A surface that mixes charged side chains, exposed backbone and hydrophobic patches poses a chemical problem: a binder must bury the nonpolar groups without stranding the polar ones away from water. Such a site spans strands, loops and a helical stretch of Stage V sporulation protein G from Thermoanaerobacteraceae, the target of the 78-residue minibinder examined here. All structures and outcomes below were computed by structure prediction rather than measured, and real binding may differ.

Target sequence: MRVTKTVFQKYENGRLKGFAKVFLDDSFVVVTRVVQGRNGLIVALPDHTNKEGKRSLVAYPVDRGLRQEIIENVIKAYKEAE

Starting binder sequence: DKIDFDVYPPGPDGNYEIMALLDDRKEARRLRREIRKNVKGIDSIYFSKLGGNLFLTIVFKSQEADEKLRDYLEREYQ

Predicted structure:
């Protein structure tokens, strides 16, 4: 499974920089948020926070190579749109 | 004010993985040293650079380590 396209849509609100649509094998889209963190840009995958405040990912790459590919492509798309 | 990190649930290899975003290598080395000393059950812990960001990556197999690492990352930086 590969990242085949990444589309960044600018939307600034506080630390949020926008949304990146990540196309996987031209067959599935994962929407991520690009957030300015204190230590660098954050690529936030879909998550859920429970009643106790614990944050867990709800859609994520199991494969480490795909994980790295998603993060790199999102940051690249963000920087190209700057 | 907390360290930004994600916890990846176990894949086919049964490993959890934490990716913690850090801003400099000195702080990252200190944190790695402290985690190695104070948290049992760490399979590996290493630095990676991804999209211009420095990550401390922590690989482990137990939910107990997951809970300790989350507590550690949240408390030690505040």
């Amino acid at each position: 499974m590969r990242v085949t396209k990444t589309v960044f849509q600018k939307y600034e609100n506080g630390r949020l920089k926008g949304f990146a649509k990540v196309f996987l094998d031209d067959s599935f889209v994962v929407v991520t948020r690009v957030v300015q963190g204190r230590n660098g840009l954050i690529v936030a995958l879909p998550d859920h926070t429970n009643k106790e405040g614990k944050r867990s990912l709800v859609a994520y790459p199991v494969d480490r190579g795909l994980r790295q590919e998603i993060i790199e492509n999102v940051i690249k798309a963000y920087k190209e749109a700057e | 004010d907390k360290i930004d990190f994600d916890v990846y649930p176990p894949g086919p290899d049964g490993n959890y993985e934490i990716m913690a975003l850090l801003d400099d290598r000195k702080e990252a080395r200190r944190l790695r040293r402290e985690i190695r000393k104070n948290v049992k059950g760490i399979d590996s812990i290493y630095f990676s650079k991804l999209g211009g960001n420095l990550f401390l990556t922590i690989v482990f197999k137990s939910q107990e380590a997951d809970e300790k690492l989350r507590d550690y990352l949240e408390r030690e930086y505040q």

Each mutant was made from, and compared with, the best design up to that point, termed the baseline.

The combination K2W, E17W and D66Q gave a predicted looser binder than the baseline. Binder Glu17, on the second strand, had formed salt bridges with target Arg64 and Arg67, whereas binder Lys2 and Asp66 only grazed the target. The mutant could not be placed with confidence. Loss of the carboxylate was a plausible cause, although the mutations were not separated.

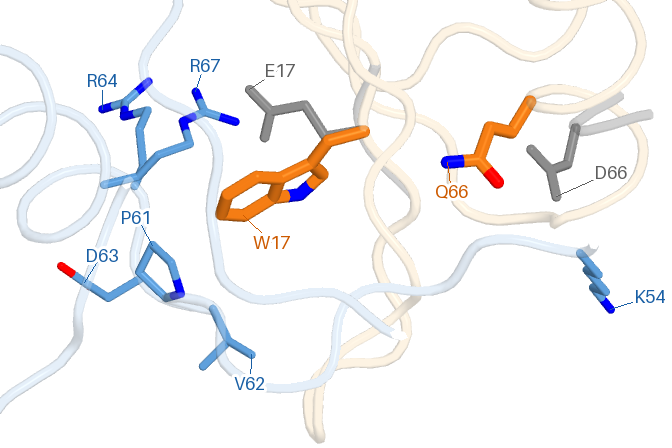
E17W and D66Q near target Lys54, Pro61, Val62, Asp63, Arg64 and Arg67, with old side chains gray, new ones orange and target residues blue. Only one of the repeated predictions is pictured each time, with dashes for its possible hydrogen bonds; a bond that most other predictions lack is treated as absent in the text.

With D1I, E17G and L22E, modelled binding came out weaker, and no reliable arrangement emerged. Binder Asp1 and Leu22 had made only marginal contact with target Arg38 and Asn39, respectively. Removing the Glu17 salt bridges may again have mattered, and glycine also tends to destabilize strands.

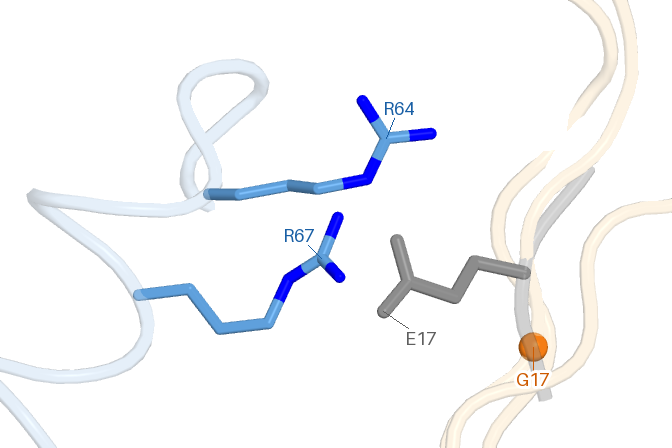
E17G, overlaid on the earlier pose, with target Arg64 and Arg67.

For G11L, predicted binding was lower. Binder Gly11 lay in a loop that brushed target Val62, and the mutant's placement was uncertain. The contacts did not explain the loss, though this loop may have needed glycine's flexibility in its existing sequence context.

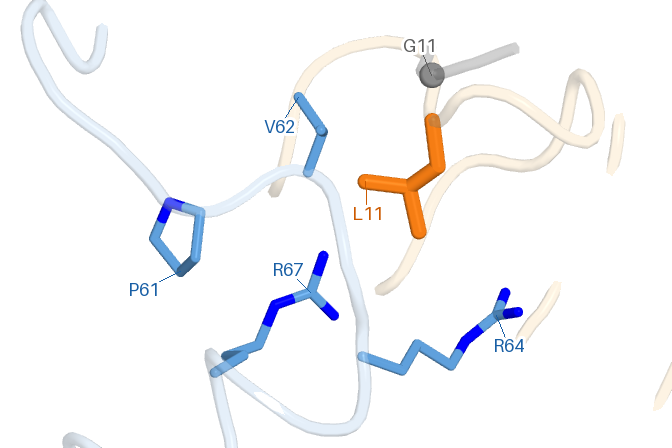
G11L with target Pro61, Val62, Arg64 and Arg67.

The expected effect of D13Q was weaker binding. Binder Asp13 had reached from its loop to form a salt bridge with target Arg64. Glutamine can form hydrogen bonds but cannot offset a positive charge, which may explain why no dependable pose remained.

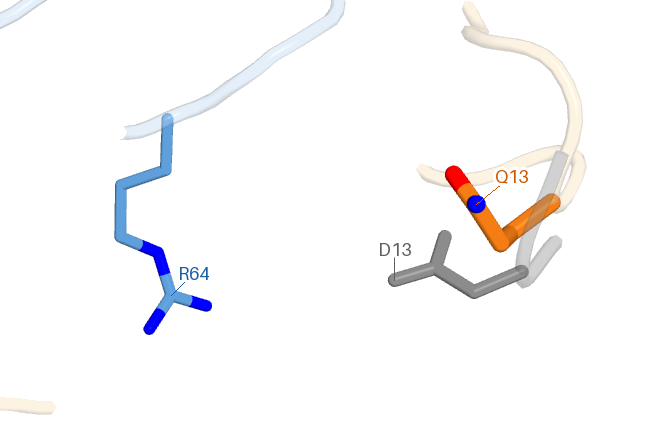
D13Q with target Arg64.

The L22V mutant was predicted to bind far more tightly and became the baseline. Both leucine and valine at this loop position only skimmed target Asn39. Elsewhere, binder Ile3 gained packing against target Val35 and Ile42, while binder Tyr8 lost contact with target Leu45. Local contacts did not account for the gain; the smaller, branched residue perhaps changed how the binder settled.

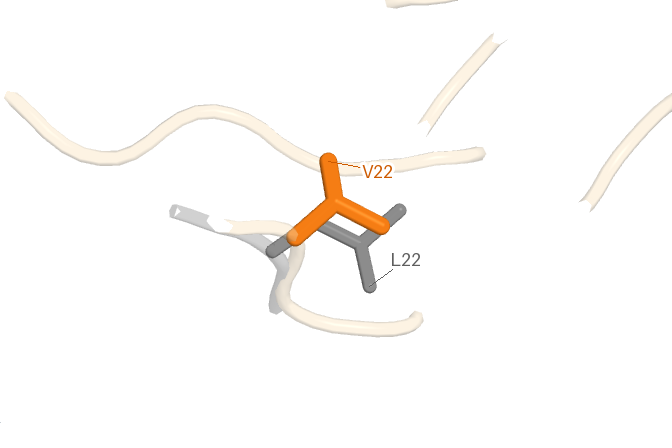
L22V, with the old binder overlaid on the new pose and no target residue near enough to draw.

When D6E was evaluated, the result was a far looser predicted binder. Binder Asp6, on the first strand, had paired with target Arg55 and rested against target Leu57. Glutamate kept the charge, yet the complex became ill defined, suggesting that the carboxylate's reach mattered as well.

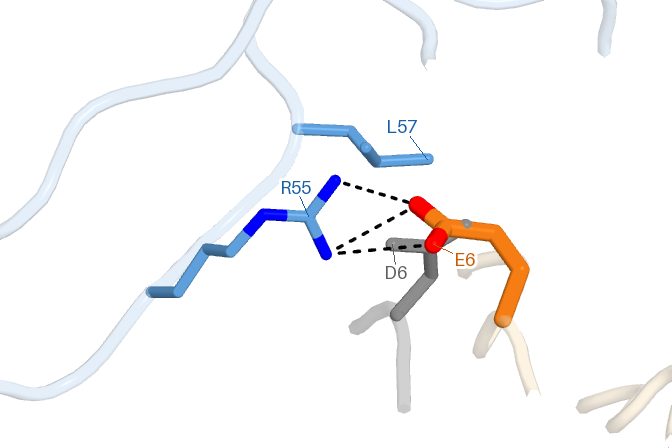
D6E with target Arg55 and Leu57.

With G11L, P12S and M19L, computed binding came out stronger, and all three were carried forward. Binder positions 11 and 12 had lacked persistent contacts in the baseline. Now Leu11 lay against target Val62 and Arg64, and Ser12 hydrogen-bonded to the Val62 backbone, while binder Leu19 kept methionine's contact with target Arg67. The binder shifted, its Asp4 engaging target Arg38 as its Ile3 packing and Phe5 backbone hydrogen bond were lost. Since G11L alone had been unfavorable, replacing the adjacent proline may have let the loop accommodate leucine, but M19L and the inherited L22V could also have contributed.

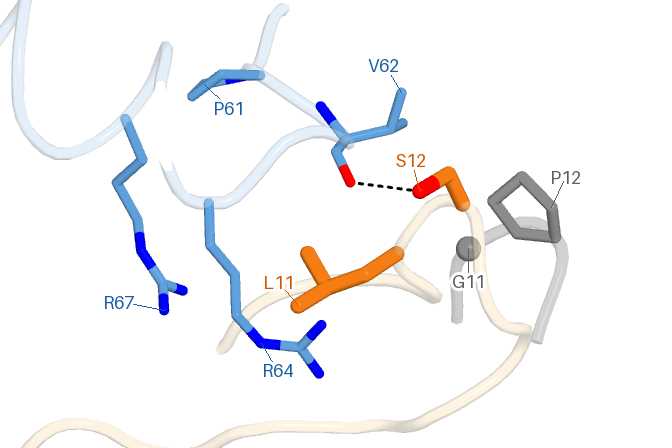
G11L and P12S with target Pro61, Val62, Arg64 and Arg67, the old binder overlaid on the new pose.

For Y8Q, predicted binding was much lower. Binder Tyr8, on the first strand, had nestled among target Leu45, Leu57, Tyr60 and Arg67. A smaller, polar glutamine probably could not replace the ring across this largely nonpolar patch, and no trustworthy pose was found.

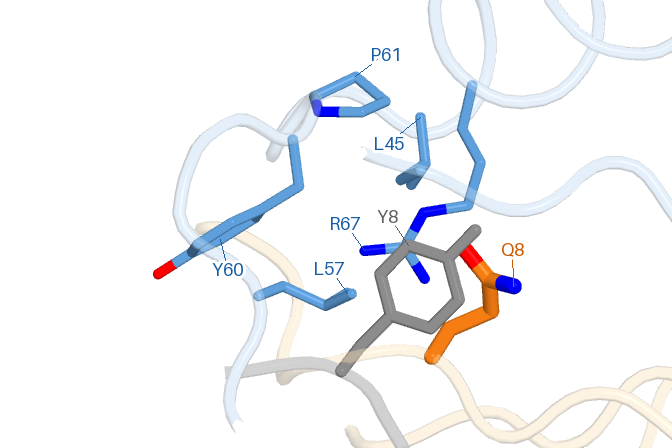
Y8Q with target Leu45, Leu57, Tyr60, Pro61 and Arg67.

The modelled effect of P10Y was much weaker binding. The backbone of binder Pro10 had hydrogen-bonded to target Tyr60, whereas the new tyrosine made only glancing contact with target Tyr60 and Val62. Binder Lys2 and Asp4 also let go of target Arg38, and gains elsewhere did not compensate. Proline's rigidity may have held the loop in a bonding geometry.

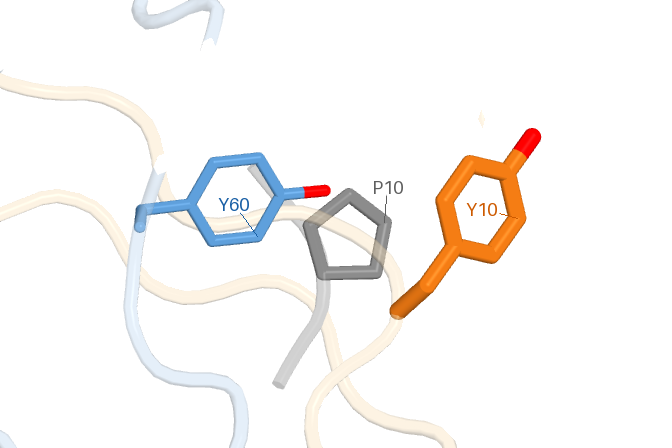
P10Y with target Tyr60.

The complex with the D4L, E27D and R70G mutant was predicted to be far less tight, and its geometry was unresolved. Binder Asp4 had bonded to the side chain and backbone of target Arg38, and Arg70, on the binder's second helix, to the backbone of target Arg55. Binder Glu27 had scarcely reached the target. Neither leucine nor glycine offers side-chain hydrogen bonds, so either replacement could have been costly.

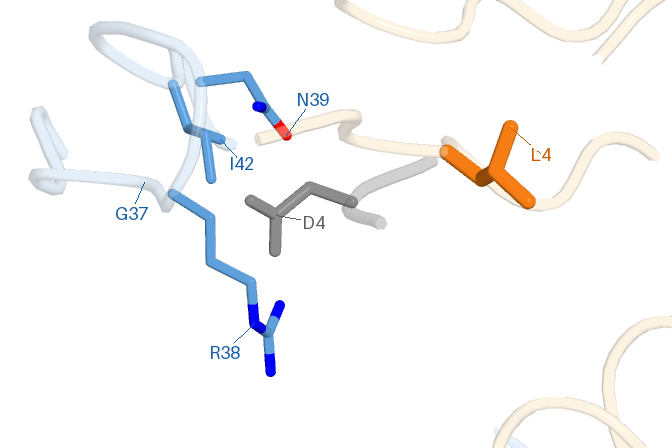
D4L, overlaid on the earlier pose, with target Gly37, Arg38, Asn39 and Ile42.

Evaluated together, K2E, P9L and L21S yielded a far looser predicted binder. Binder position 2 left target Arg38, binder Leu9 extended proline's packing to target Leu45 and Arg67, and binder Ser21 traded packing on target Asn39 for a hydrogen bond to the target's Leu41 backbone. The pose moved, and binder Pro10, Asp23 and Asn53 lost hydrogen bonds. The new contacts apparently did not repay the disruption.

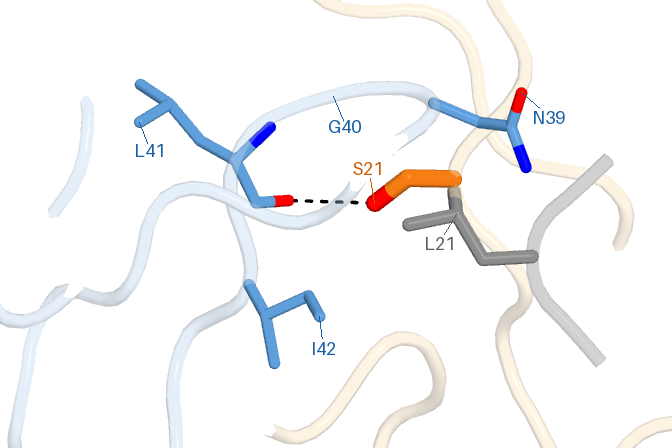
L21S with target Asn39, Gly40, Leu41 and Ile42.

With L50I, modelled binding came out stronger, and the mutation entered the baseline. On the binder's third strand, leucine had contacted Gln68 and Ile71 of the target helix; isoleucine also reached Glu72. Binder Leu21 gained a backbone hydrogen bond to target Asn39 as binder Asp23 lost its own bond there. Isoleucine's branching, well suited to strands, may have improved the fit.

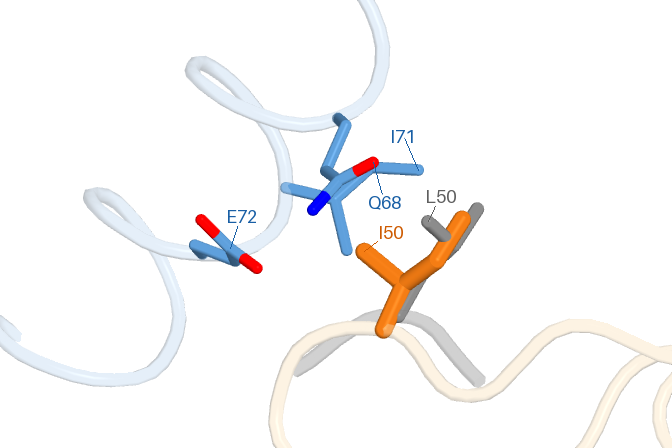
L50I with target Gln68, Ile71 and Glu72.

For I50Q, computed binding was much lower. Glutamine retained only the contact with target Ile71, and the binder shifted, its amino-terminal segment exchanging contacts with target Arg38 for others with Arg15, Arg33 and Val35. The target helix appeared to prefer a branched hydrophobic partner to a flexible amide.

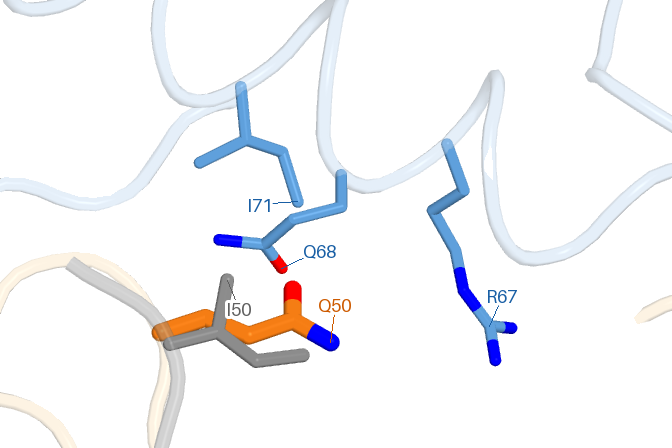
I50Q with target Arg67, Gln68 and Ile71, the old binder overlaid on the new pose.

The expected effect of D23E, D43K and L69A was stronger binding, and all three were retained. Binder Glu23 rested on target Asn39 as aspartate had, while binder positions 43 and 69 made no lasting contact before or after. Binder Asp4 lost its salt bridge with target Arg38. These contacts left the improvement unexplained, and no single mutation could be credited.

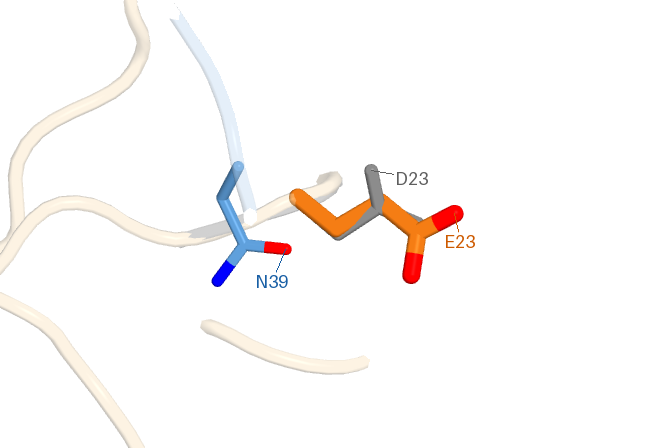
D23E with target Asn39.

The P10T, L11R and L19Q mutant was predicted to bind far less tightly and could not be positioned reliably. The replaced residues had supplied the backbone hydrogen bond to target Tyr60 and packing against target Val62, Arg64 and Arg67. A looser loop, a positive charge beside Arg64 and lost nonpolar surface were all possible causes.

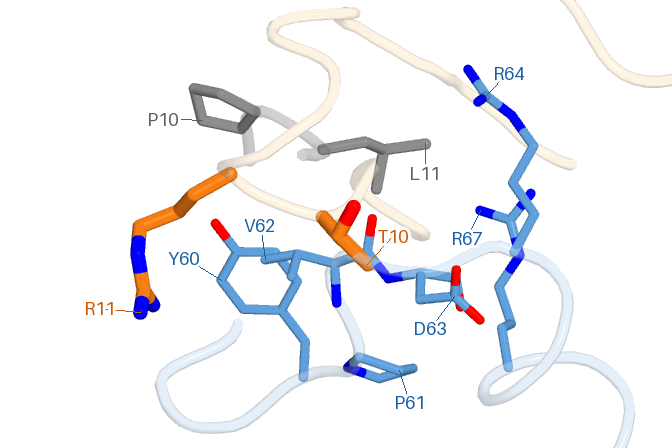
L11R and P10T, overlaid on the earlier pose, with target Tyr60, Pro61, Val62, Asp63, Arg64 and Arg67.

Evaluation of N53W gave a predicted looser binder than the baseline. Binder Asn53, on the fourth strand, had hydrogen-bonded to the backbone of target Leu41. Tryptophan instead lay against target Asn39, Gly40, Leu41 and Ile75, suggesting that broader packing was worth less here than a well-placed polar bond.

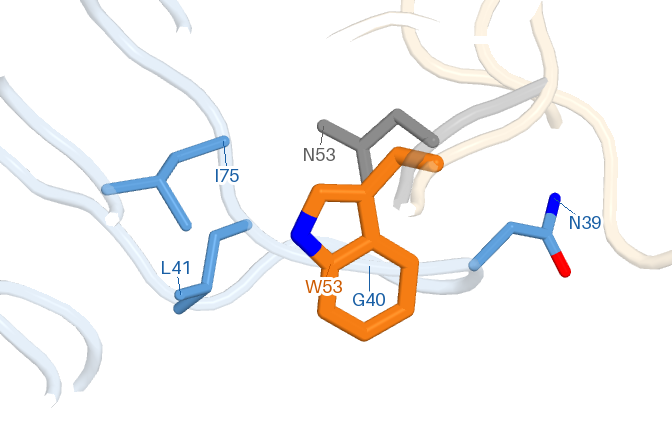
N53W with target Asn39, Gly40, Leu41 and Ile75.

The best design overall carried G11L, P12S, M19L, L22V, D23E, D43K, L50I and L69A. Its interface was modelled with confidence, and its predicted binding was far stronger than that of the starting design.

Final binder sequence: DKIDFDVYPPLSDGNYEILALVEDRKEARRLRREIRKNVKGIKSIYFSKIGGNLFLTIVFKSQEADEKARDYLEREYQ

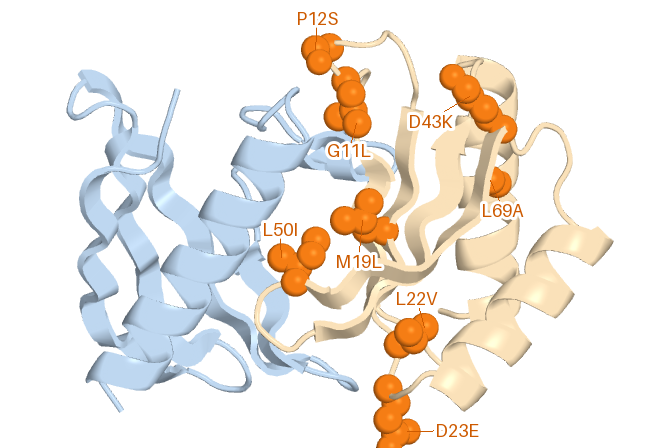
The whole final complex, with the target pale blue, the binder pale orange and side chains differing from the start as orange spheres.

Taken together, the predictions favored an aromatic residue at binder position 8 against target Leu45, Leu57 and Tyr60, and a branched hydrophobic residue at position 50 against the target helix. They favored carboxylates facing the target's arginines: binder Asp13 and Glu17 at the Arg64 and Arg67 patch, and the short Asp6 near target Arg55, although that salt bridge was absent from the final model. Hydrogen bonds involving backbone completed the interface, from binder Pro10, Ser12 and Asn53 to target Tyr60, Val62 and Leu41, respectively. Valine was preferred at binder position 22 despite minimal contact, whereas support for binder Asp4, Leu11, Ser12, Glu17, Leu19, Leu21 and Arg70 came only from combined mutations. The predictions disfavored neutralizing the arginine-facing acids, lengthening Asp6, placing glutamine at the hydrophobic anchors, and substituting bulky aromatics for Pro10 or Asn53.